# Side-chain preferences at a minibinder interface with a short-chain dehydrogenase

The target was a short-chain dehydrogenase, or possibly one domain of it. Its binding site, formed by helices and neighbouring loops, combined hydrophobic patches with acidic residues and several arginines. All structures and binding changes described here were computed rather than observed.

Target sequence: MKVADSVAFVTGANRGLGSAFVEALLERGAARVYAGTRPGHPVSDDPRVVTIPLDVTDAALVTAAAERCGDVEILINNAGIMRLDPLIAAETDEAARDEMEVNFFGTLRLCRAFAPVLARNGGGAIVNVLSVASWIAPVASGGYGASKAAAWSLTNAVRLELHEQGTLVTAVHAGFIDTEMVTRVRAPKVSPQDVVAQTLDGIERGEVEILADDESRRVKEALPRDHAELYPPLQAIWDGRRRR

Starting binder sequence: ETYTLTVTFELDDDDDDDDDLIDLLAFAAFLKAFAYFNDNGITSSDGRYEFVSVDEDLDDDDDELSFTFEAERR

Computed backbone of the complex, before any changes:
Amino acid sequence: MKVADSVAFVTGANRGLGSAFVEALLERGAARVYAGTRPGHPVSDDPRVVTIPLDVTDAALVTAAAERCGDVEILINNAGIMRLDPLIAAETDEAARDEMEVNFFGTLRLCRAFAPVLARNGGGAIVNVLSVASWIAPVASGGYGASKAAAWSLTNAVRLELHEQGTLVTAVHAGFIDTEMVTRVRAPKVSPQDVVAQTLDGIERGEVEILADDESRRVKEALPRDHAELYPPLQAIWDGRRRR
Amino acid sequence: ETYTLTVTFELDDDDDDDDDLIDLLAFAAFLKAFAYFNDNGITSSDGRYEFVSVDEDLDDDDDELSFTFEAERR
Repeated sequence: MKVADSVAFVTGANRGLGSAFVEALLERGAARVYAGTRPGHPVSDDPRVVTIPLDVTDAALVTAAAERCGDVEILINNAGIMRLDPLIAAETDEAARDEMEVNFFGTLRLCRAFAPVLARNGGGAIVNVLSVASWIAPVASGGYGASKAAAWSLTNAVRLELHEQGTLVTAVHAGFIDTEMVTRVRAPKVSPQDVVAQTLDGIERGEVEILADDESRRVKEALPRDHAELYPPLQAIWDGRRRR
Repeated sequence: ETYTLTVTFELDDDDDDDDDLIDLLAFAAFLKAFAYFNDNGITSSDGRYEFVSVDEDLDDDDDELSFTFEAERR
């Protein structure tokens, strides 16, 4: 799949990793980028960028986007949320439910709406922006981990279903990315530009999985031994944080 | 033999009371430590080393939050 002269759709496009995708697609010569964002903010002044009202939890907006954007060849499912709420200790399950609705069902909704579009255009690419949390539960944010694990399984299943139409389905995993979610604290992080560059290079090579940072590579490598290598230190962190 | 890594975050004035942020930073620090130890051959997968402790230190004077990870030779 070539980015040059392509038409792409990016969800969550107004800032962070989403805006980095928009900029990199333009830099690589995309003919058009549909920037899906909640209403109220233009994403770019570049005439190749078309802002599309989109909330991935709103089926009517997703349907309208797919109908309007019938020339899409690359779908980038970047929209996501993280509520930082424990599964059992939380007063309600609403944070976990919100995370599933956006990160899993929102991704599924976009895949369902755009799969016919990509097929009519001769096959294309779907990129699902996932997380290291697909494989390891974040301390005190297990609902986010559950949603990203579910989205990983979704991505694998969608890859099987769309193989015959000729659509590449790619998972992107990263730990921390230097975005608004983590910009309140200065720390070494992989840049959004690095993640996006690896992702676009990977889809041009036909890669089904992009492990965009060292954390993701090492956690996935350890996954068969997670109870021996990953969870004992996470248990120590959980226990230490909860003694207060 | 003991190996130690400290991961340090610089906080804004209001962040040091945000328990949800500190939980996220603890997780981020663990991911960095795990990757660092594995990249340098200090890994529990071959049975030579084991993560034995995590120590959190908030330095109010410098607005710094540190997590210290210890790996110990078995």

The 74-residue binder presented a helix to the site, with further contacts from a loop and a strand. Residues numbered above 74 below all belong to the target. Each variant carried one mutation relative to the reference, the best design up to that point.

## The binder loop and strand near Glu229 and Pro233

The first variant had alanine in place of binder Ser45, a loop residue whose backbone hydrogen-bonded to target Glu229. The mutation was predicted to be neutral for binding. Ala45 kept the bond, which did not require the serine hydroxyl.

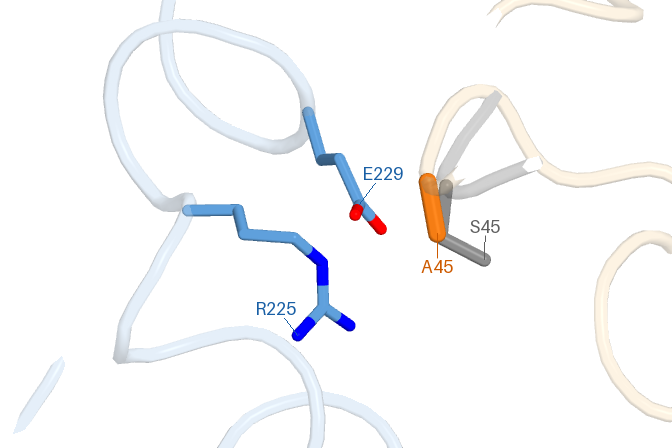
Alanine in place of Ser45 near Arg225 and Glu229, with the old side chain in gray, the new one in orange and target residues in blue. Only one of the repeated predictions is pictured each time, with dashes for its possible hydrogen bonds; the text follows the consensus of the predictions, so the two can differ.

Lysine in place of Ser45 put a long, positive side chain at the same point of contact with Glu229. Modelled binding was essentially unaffected. Lys45 retained the backbone bond and packed against target Arg225 and Glu229, although repulsion from the arginine may have cancelled any benefit.

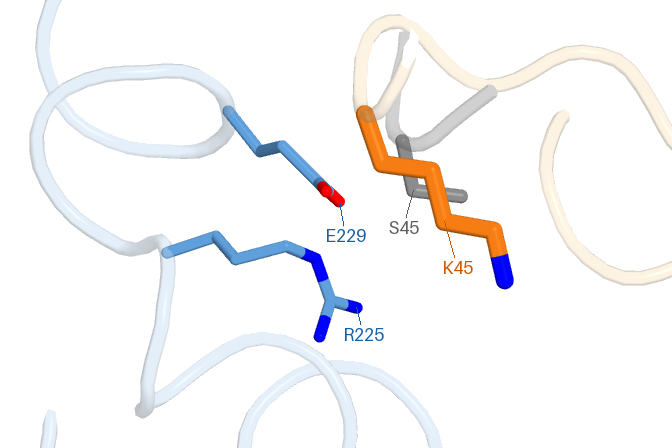
Lysine in place of Ser45, with target Arg225 and Glu229.

Tyrosine was then introduced in place of binder Phe51, which rested on target Pro233 from the second strand. This variant behaved in the model much like the reference. The ring still lay against the proline, and its added hydroxyl found no partner on the target.

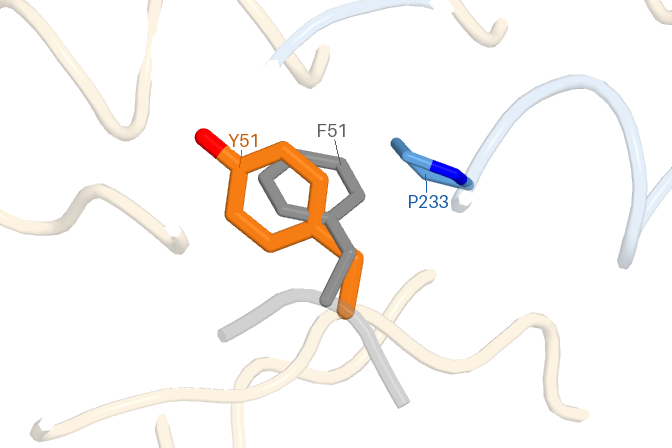
Tyrosine in place of Phe51, with target Pro233.

## The binder helix and its surroundings

Phenylalanine in place of binder Ile22 enlarged a helix residue that packed against target Arg241. The mutation counted as neutral in the prediction. Phe22 leaned on Arg244 instead, and binder Glu56 lost its salt bridge to Arg241, suggesting a rearrangement of contacts without net gain.

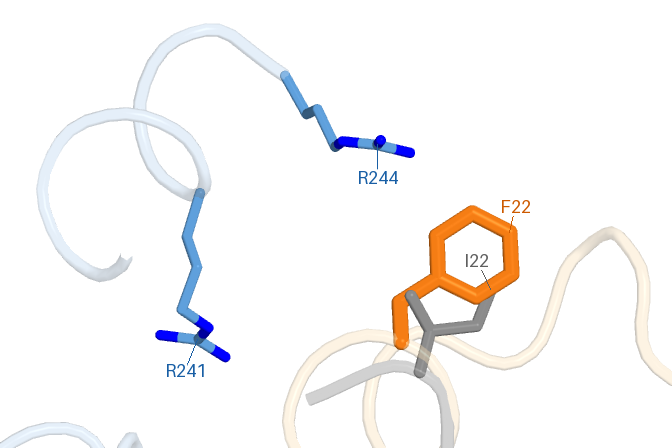
Phenylalanine in place of Ile22, with target Arg241 and Arg244.

Farther along the helix, methionine was tried in place of binder Phe34, which was surrounded by target Arg218, Val219, Ala222, Glu229 and Leu230. The result was far poorer predicted binding. Met34 retained only the Leu230 contact. Although hydrophobic, its slender, flexible chain apparently could not fill the space occupied by a broad ring.

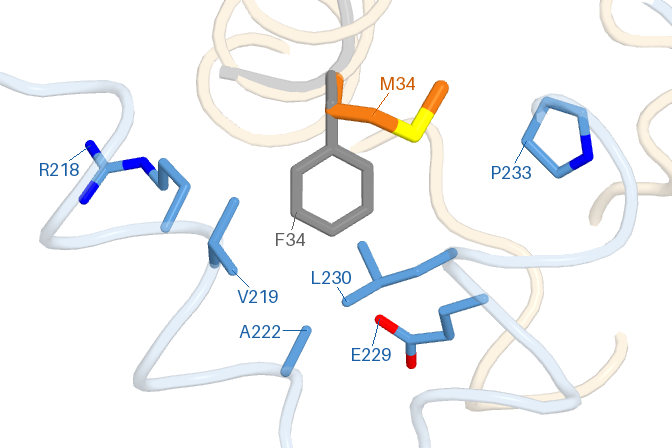
Methionine in place of Phe34, with target Arg218, Val219, Ala222, Glu229, Leu230 and Pro233.

Tyrosine in place of Phe34 added a hydroxyl to the ring in that same pocket. The variant was modelled as roughly equivalent to the reference. Tyr34 lost Val219 but packed against Arg218, Ala222 and Leu230 and hydrogen-bonded to Glu229. Together with the methionine result, this suggested that aromatic shape mattered here.

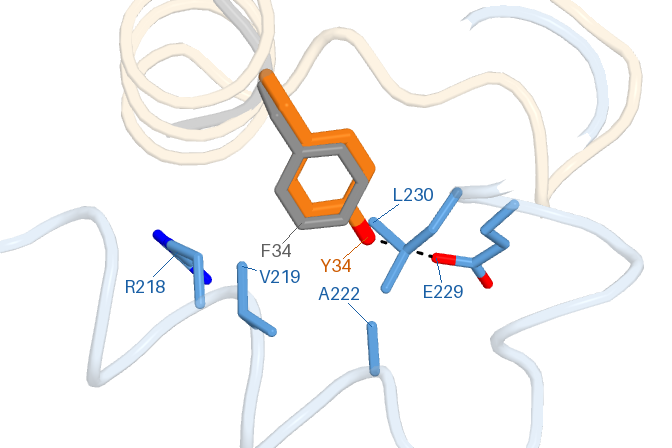
Tyrosine in place of Phe34, with target Arg218, Val219, Ala222, Glu229 and Leu230.

The next variant had glycine in place of binder Ala26, a helix residue that only grazed target Ile237. The mutation improved predicted binding, and this variant became the reference. Gly26 itself remained marginal, but binder Asp20 gained contacts with Pro86 and Ala140 and a salt bridge to Arg241, while some packing by Ile22, Phe30 and Leu31 disappeared. Glycine usually destabilizes helices, but removing the methyl group may have let this one settle differently against the target.

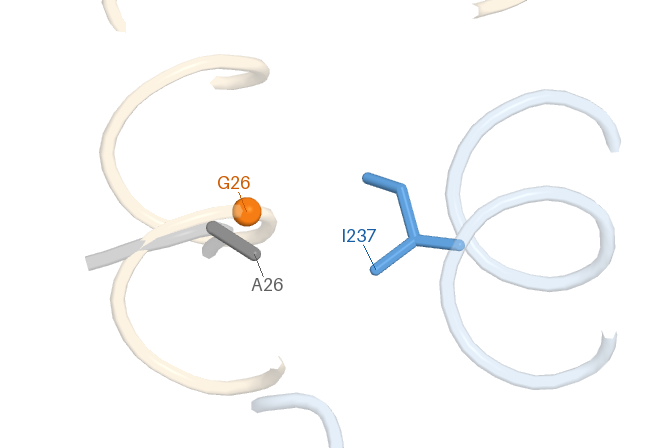
Glycine in place of Ala26, with target Ile237.

On the Gly26 background, aspartate in place of binder Glu10 shortened a first-strand residue with no persistent target contact. Computed binding became poorer. Asp10 merely brushed target Arg186, which did little to explain the decline. Salt bridges shifted elsewhere, including the loss of those from binder Asp19 to Arg244 and Asp20 to Arg241, so the effect may have been indirect.

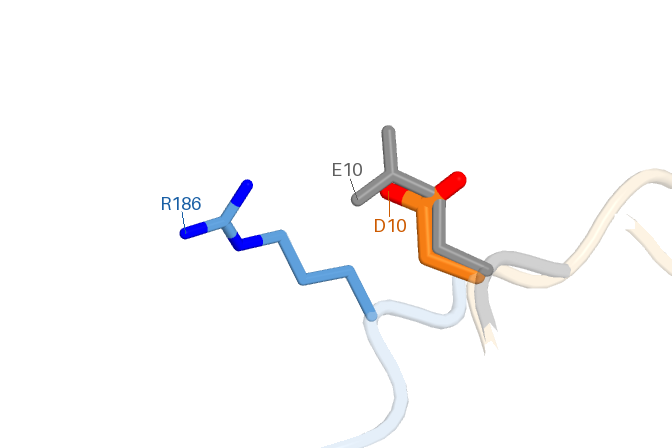
Aspartate in place of Glu10, with target Arg186.

Glutamine was introduced in place of binder Phe27, whose ring lay against target Ile136, Ala137, Pro138, Val139, Phe176 and Leu234. The variant behaved as a weaker binder in the model. Gln27 hydrogen-bonded to the backbone of Ala137 and Val139 but no longer packed on Ile136 or Ala137. The new bonds probably could not repay the cost of burying a polar amide among hydrophobic residues.

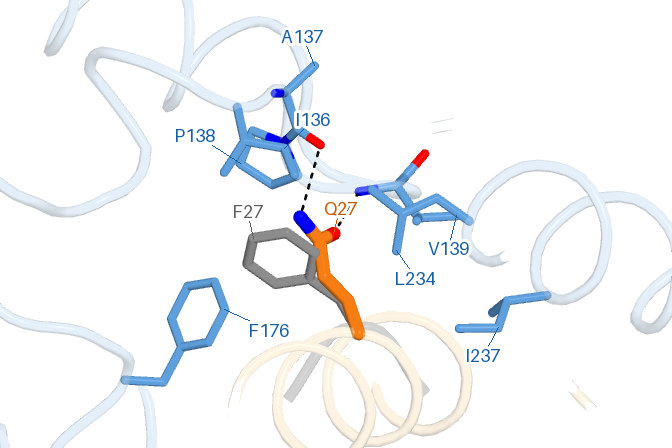
Glutamine in place of Phe27, with target Ile136, Ala137, Pro138, Val139, Phe176, Leu234 and Ile237.

Alanine in place of binder Ser45, the loop residue bonded to target Glu229, was revisited with Gly26 present. This time the mutation was predicted to be unfavorable. The backbone bond survived, but binder Asp20 lost Pro86 and Asp23 lost its salt bridge to Arg244. Local contacts offered no explanation, and the earlier tolerance evidently did not transfer to this background.

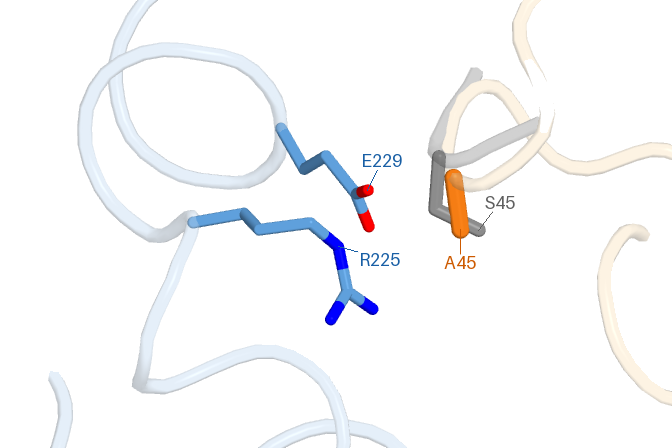
Alanine in place of Ser45 on the Gly26 background, with target Arg225 and Glu229.

## Charged contacts along the helix

Phenylalanine in place of binder Asp19 replaced a residue that held target Arg244 through a salt bridge and a backbone hydrogen bond. The outcome was weaker predicted binding. Phe19 packed against the arginine but made neither polar interaction, suggesting that a ring was an inadequate substitute for the complementary charge.

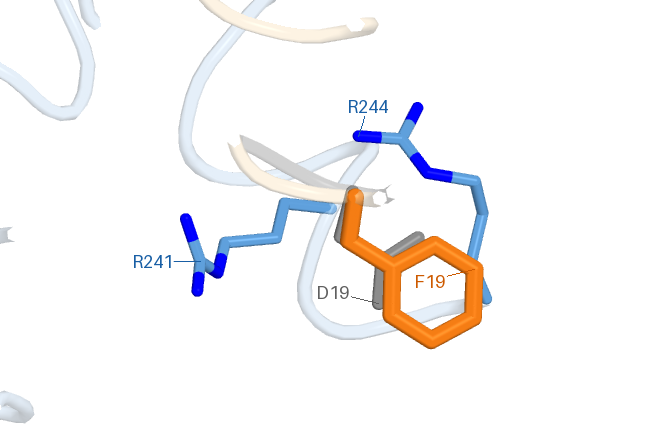
Phenylalanine in place of Asp19, with target Arg241 and Arg244.

Leucine was tried in place of binder Lys32, which packed against target Glu215 and formed a salt bridge with it. The variant was modelled as a severely compromised binder. Leu32 scarcely reached Ala187, Pro188 or Glu215, and salt bridges around Asp19 and Asp20 also shifted. The likely cause was that Glu215 lost its countercharge with almost no hydrophobic packing in return.

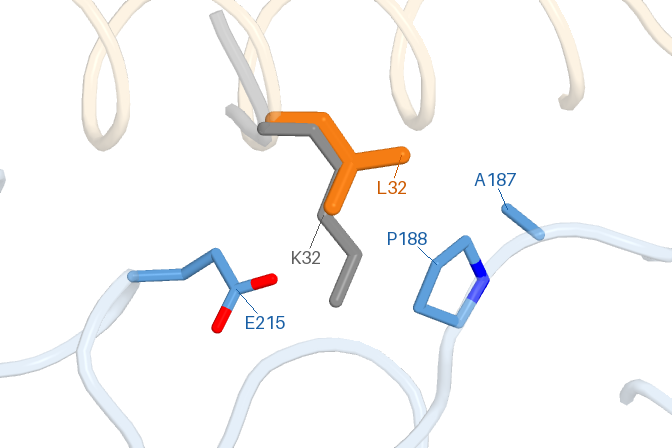
Leucine in place of Lys32, with target Ala187, Pro188 and Glu215.

Valine in place of binder Asp20 altered a residue that touched target Leu84, Pro86 and Ala140 and paired with Arg241, while lying close to the like-charged Asp85. The mutation was detrimental to predicted binding. Val20 contacted only Leu84, and neighbouring Asp19 lost its salt bridge to Arg244. Any relief of repulsion from Asp85 was apparently outweighed by the lost interactions.

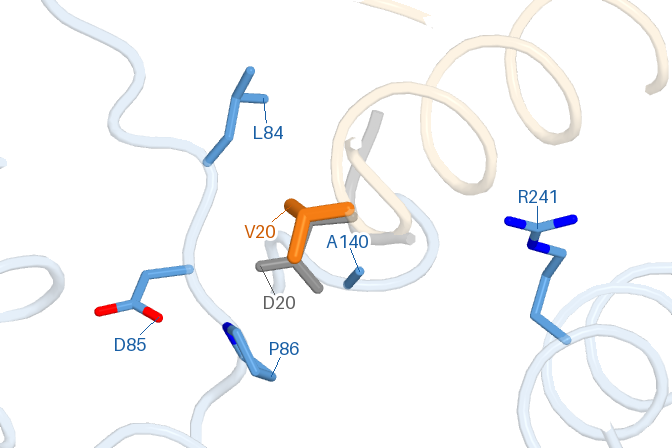
Valine in place of Asp20, with target Leu84, Asp85, Pro86, Ala140 and Arg241.

## The loop edge and the flanks of the helix

Valine was introduced in place of binder Ser44, a loop residue in only glancing contact with target Glu229. Computed binding improved, and the variant carrying both Gly26 and Val44 became the reference. Val44 hardly touched Glu229 either, leaving the gain unexplained locally. Elsewhere, binder Asp15 gained a salt bridge to Arg184, Asp19 a backbone hydrogen bond to Arg241, and Val54 packing on Pro233. The branched side chain may have restricted the loop and thereby adjusted the pose.

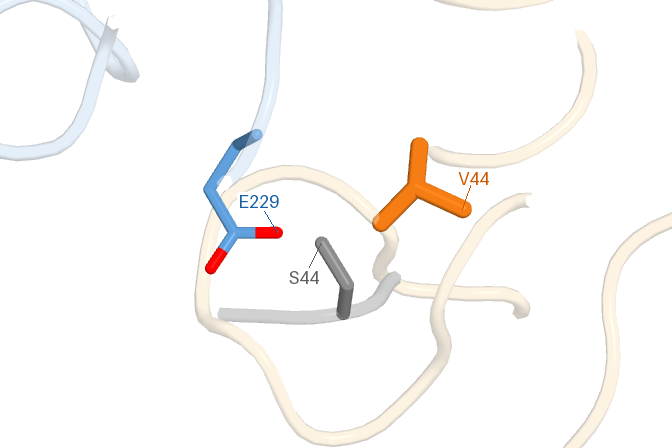
Valine in place of Ser44, with target Glu229.

Phenylalanine in place of binder Leu24 enlarged a helix residue nestled against target Met82, Leu84 and Phe176. The variant behaved in the model as a poorer binder than the new reference. Phe24 exchanged Phe176 for Pro138, while binder Asp15 lost its salt bridge and Asp19 its backbone hydrogen bonds. The ring may have been too bulky to fit without displacing this end of the helix.

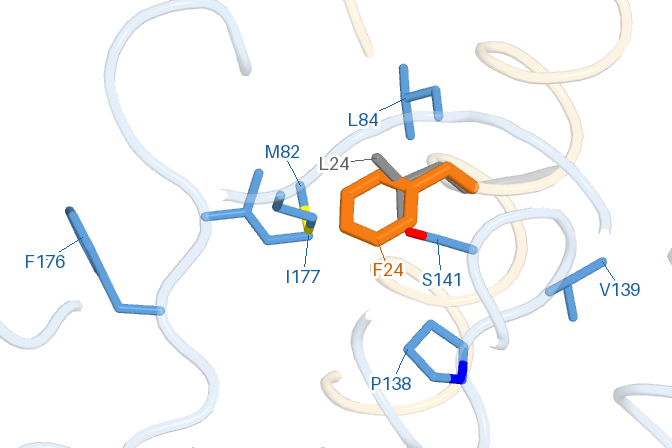
Phenylalanine in place of Leu24, with target Met82, Leu84, Pro138, Val139, Ser141, Phe176 and Ile177.

Serine was tried in place of binder Ala35, which sat against target Asp214 and Glu215. The mutation was predicted to be neutral. Ser35 kept only the Glu215 contact, with mixed gains and losses elsewhere. A small polar residue seemed acceptable beside these acidic groups, but it formed no new hydrogen bond.

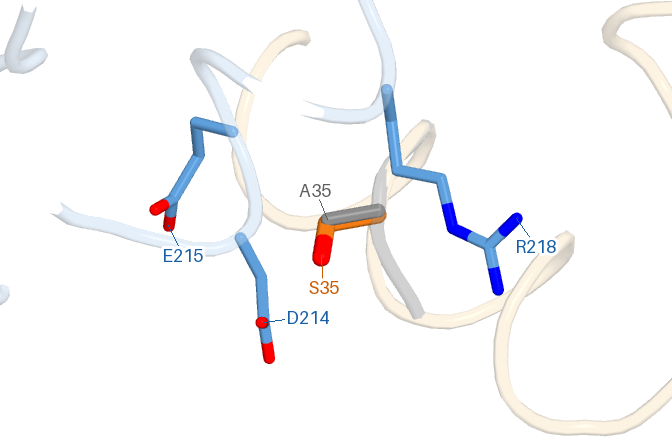
Serine in place of Ala35, with target Asp214, Glu215 and Arg218.

Glutamate in place of binder Asp23 lengthened a residue that packed on target Val139 and Ala140 and formed salt bridges to Arg241 and Arg244. The result was a large fall in predicted binding. Glu23 reached Pro138 and Trp238, hydrogen-bonded to the backbone of Val139 and Ala140, and kept Arg241. However, it lost Arg244, and binder Asp19 lost its backbone bonds to both arginines. The extra methylene may have pushed the charge into a more buried position and disrupted the surrounding network.

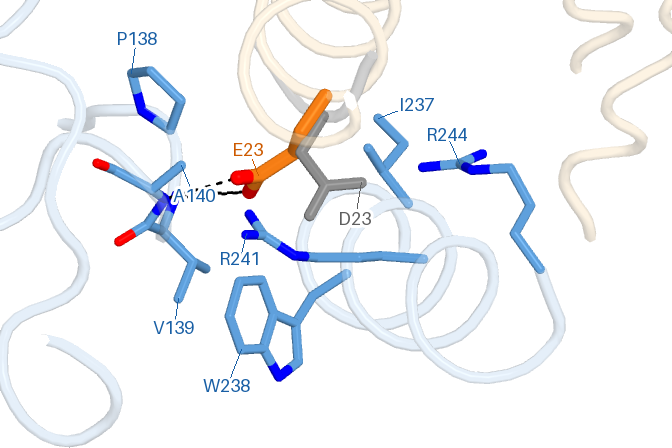
Glutamate in place of Asp23, with target Pro138, Val139, Ala140, Ile237, Trp238, Arg241 and Arg244.

## What the target wants from a binder

The best design carried glycine in place of Ala26 and valine in place of Ser44. Its predicted binding was far better than that of the starting design, and its interface was modelled with confidence.

Final binder sequence: ETYTLTVTFELDDDDDDDDDLIDLLGFAAFLKAFAYFNDNGITVSDGRYEFVSVDEDLDDDDDELSFTFEAERR

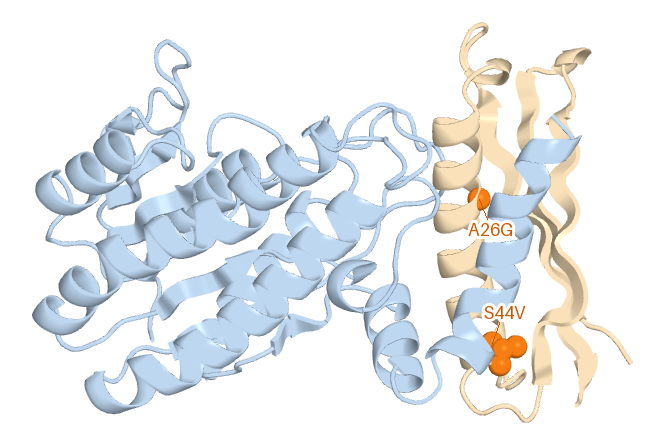
The final complex, with the target in pale blue, the binder in pale orange and the side chains that differ from the start as orange spheres.

The predictions favored a helix with a well-fitted hydrophobic face. On the binder, this meant phenylalanine at position 27 against target residues 136 to 139, an aromatic ring at 34 beside Arg218, Ala222 and Leu230, and leucine at 24 against Met82, Leu84 and Phe176. Binder Phe30 and Leu31 extended this face but were not mutated.

Around it, the predictions favored complementary charges of suitable reach: aspartates at binder positions 19, 20 and 23 facing target Arg241 and Arg244, and lysine at 32 facing Glu215. Both gains came from positions with little direct contact, Gly26 and Val44, and were probably indirect. Binder positions 22, 35 and 51 tolerated the mutations tried, whereas tolerance at 45 depended on the background.

The changes most strongly disfavored by the predictions were removing the ring at binder position 34, removing the charge at 32 and lengthening the acid at 23. They also argued against a polar residue at 27, extra bulk at 24, hydrophobic replacements at 19 or 20 and shortening Glu10.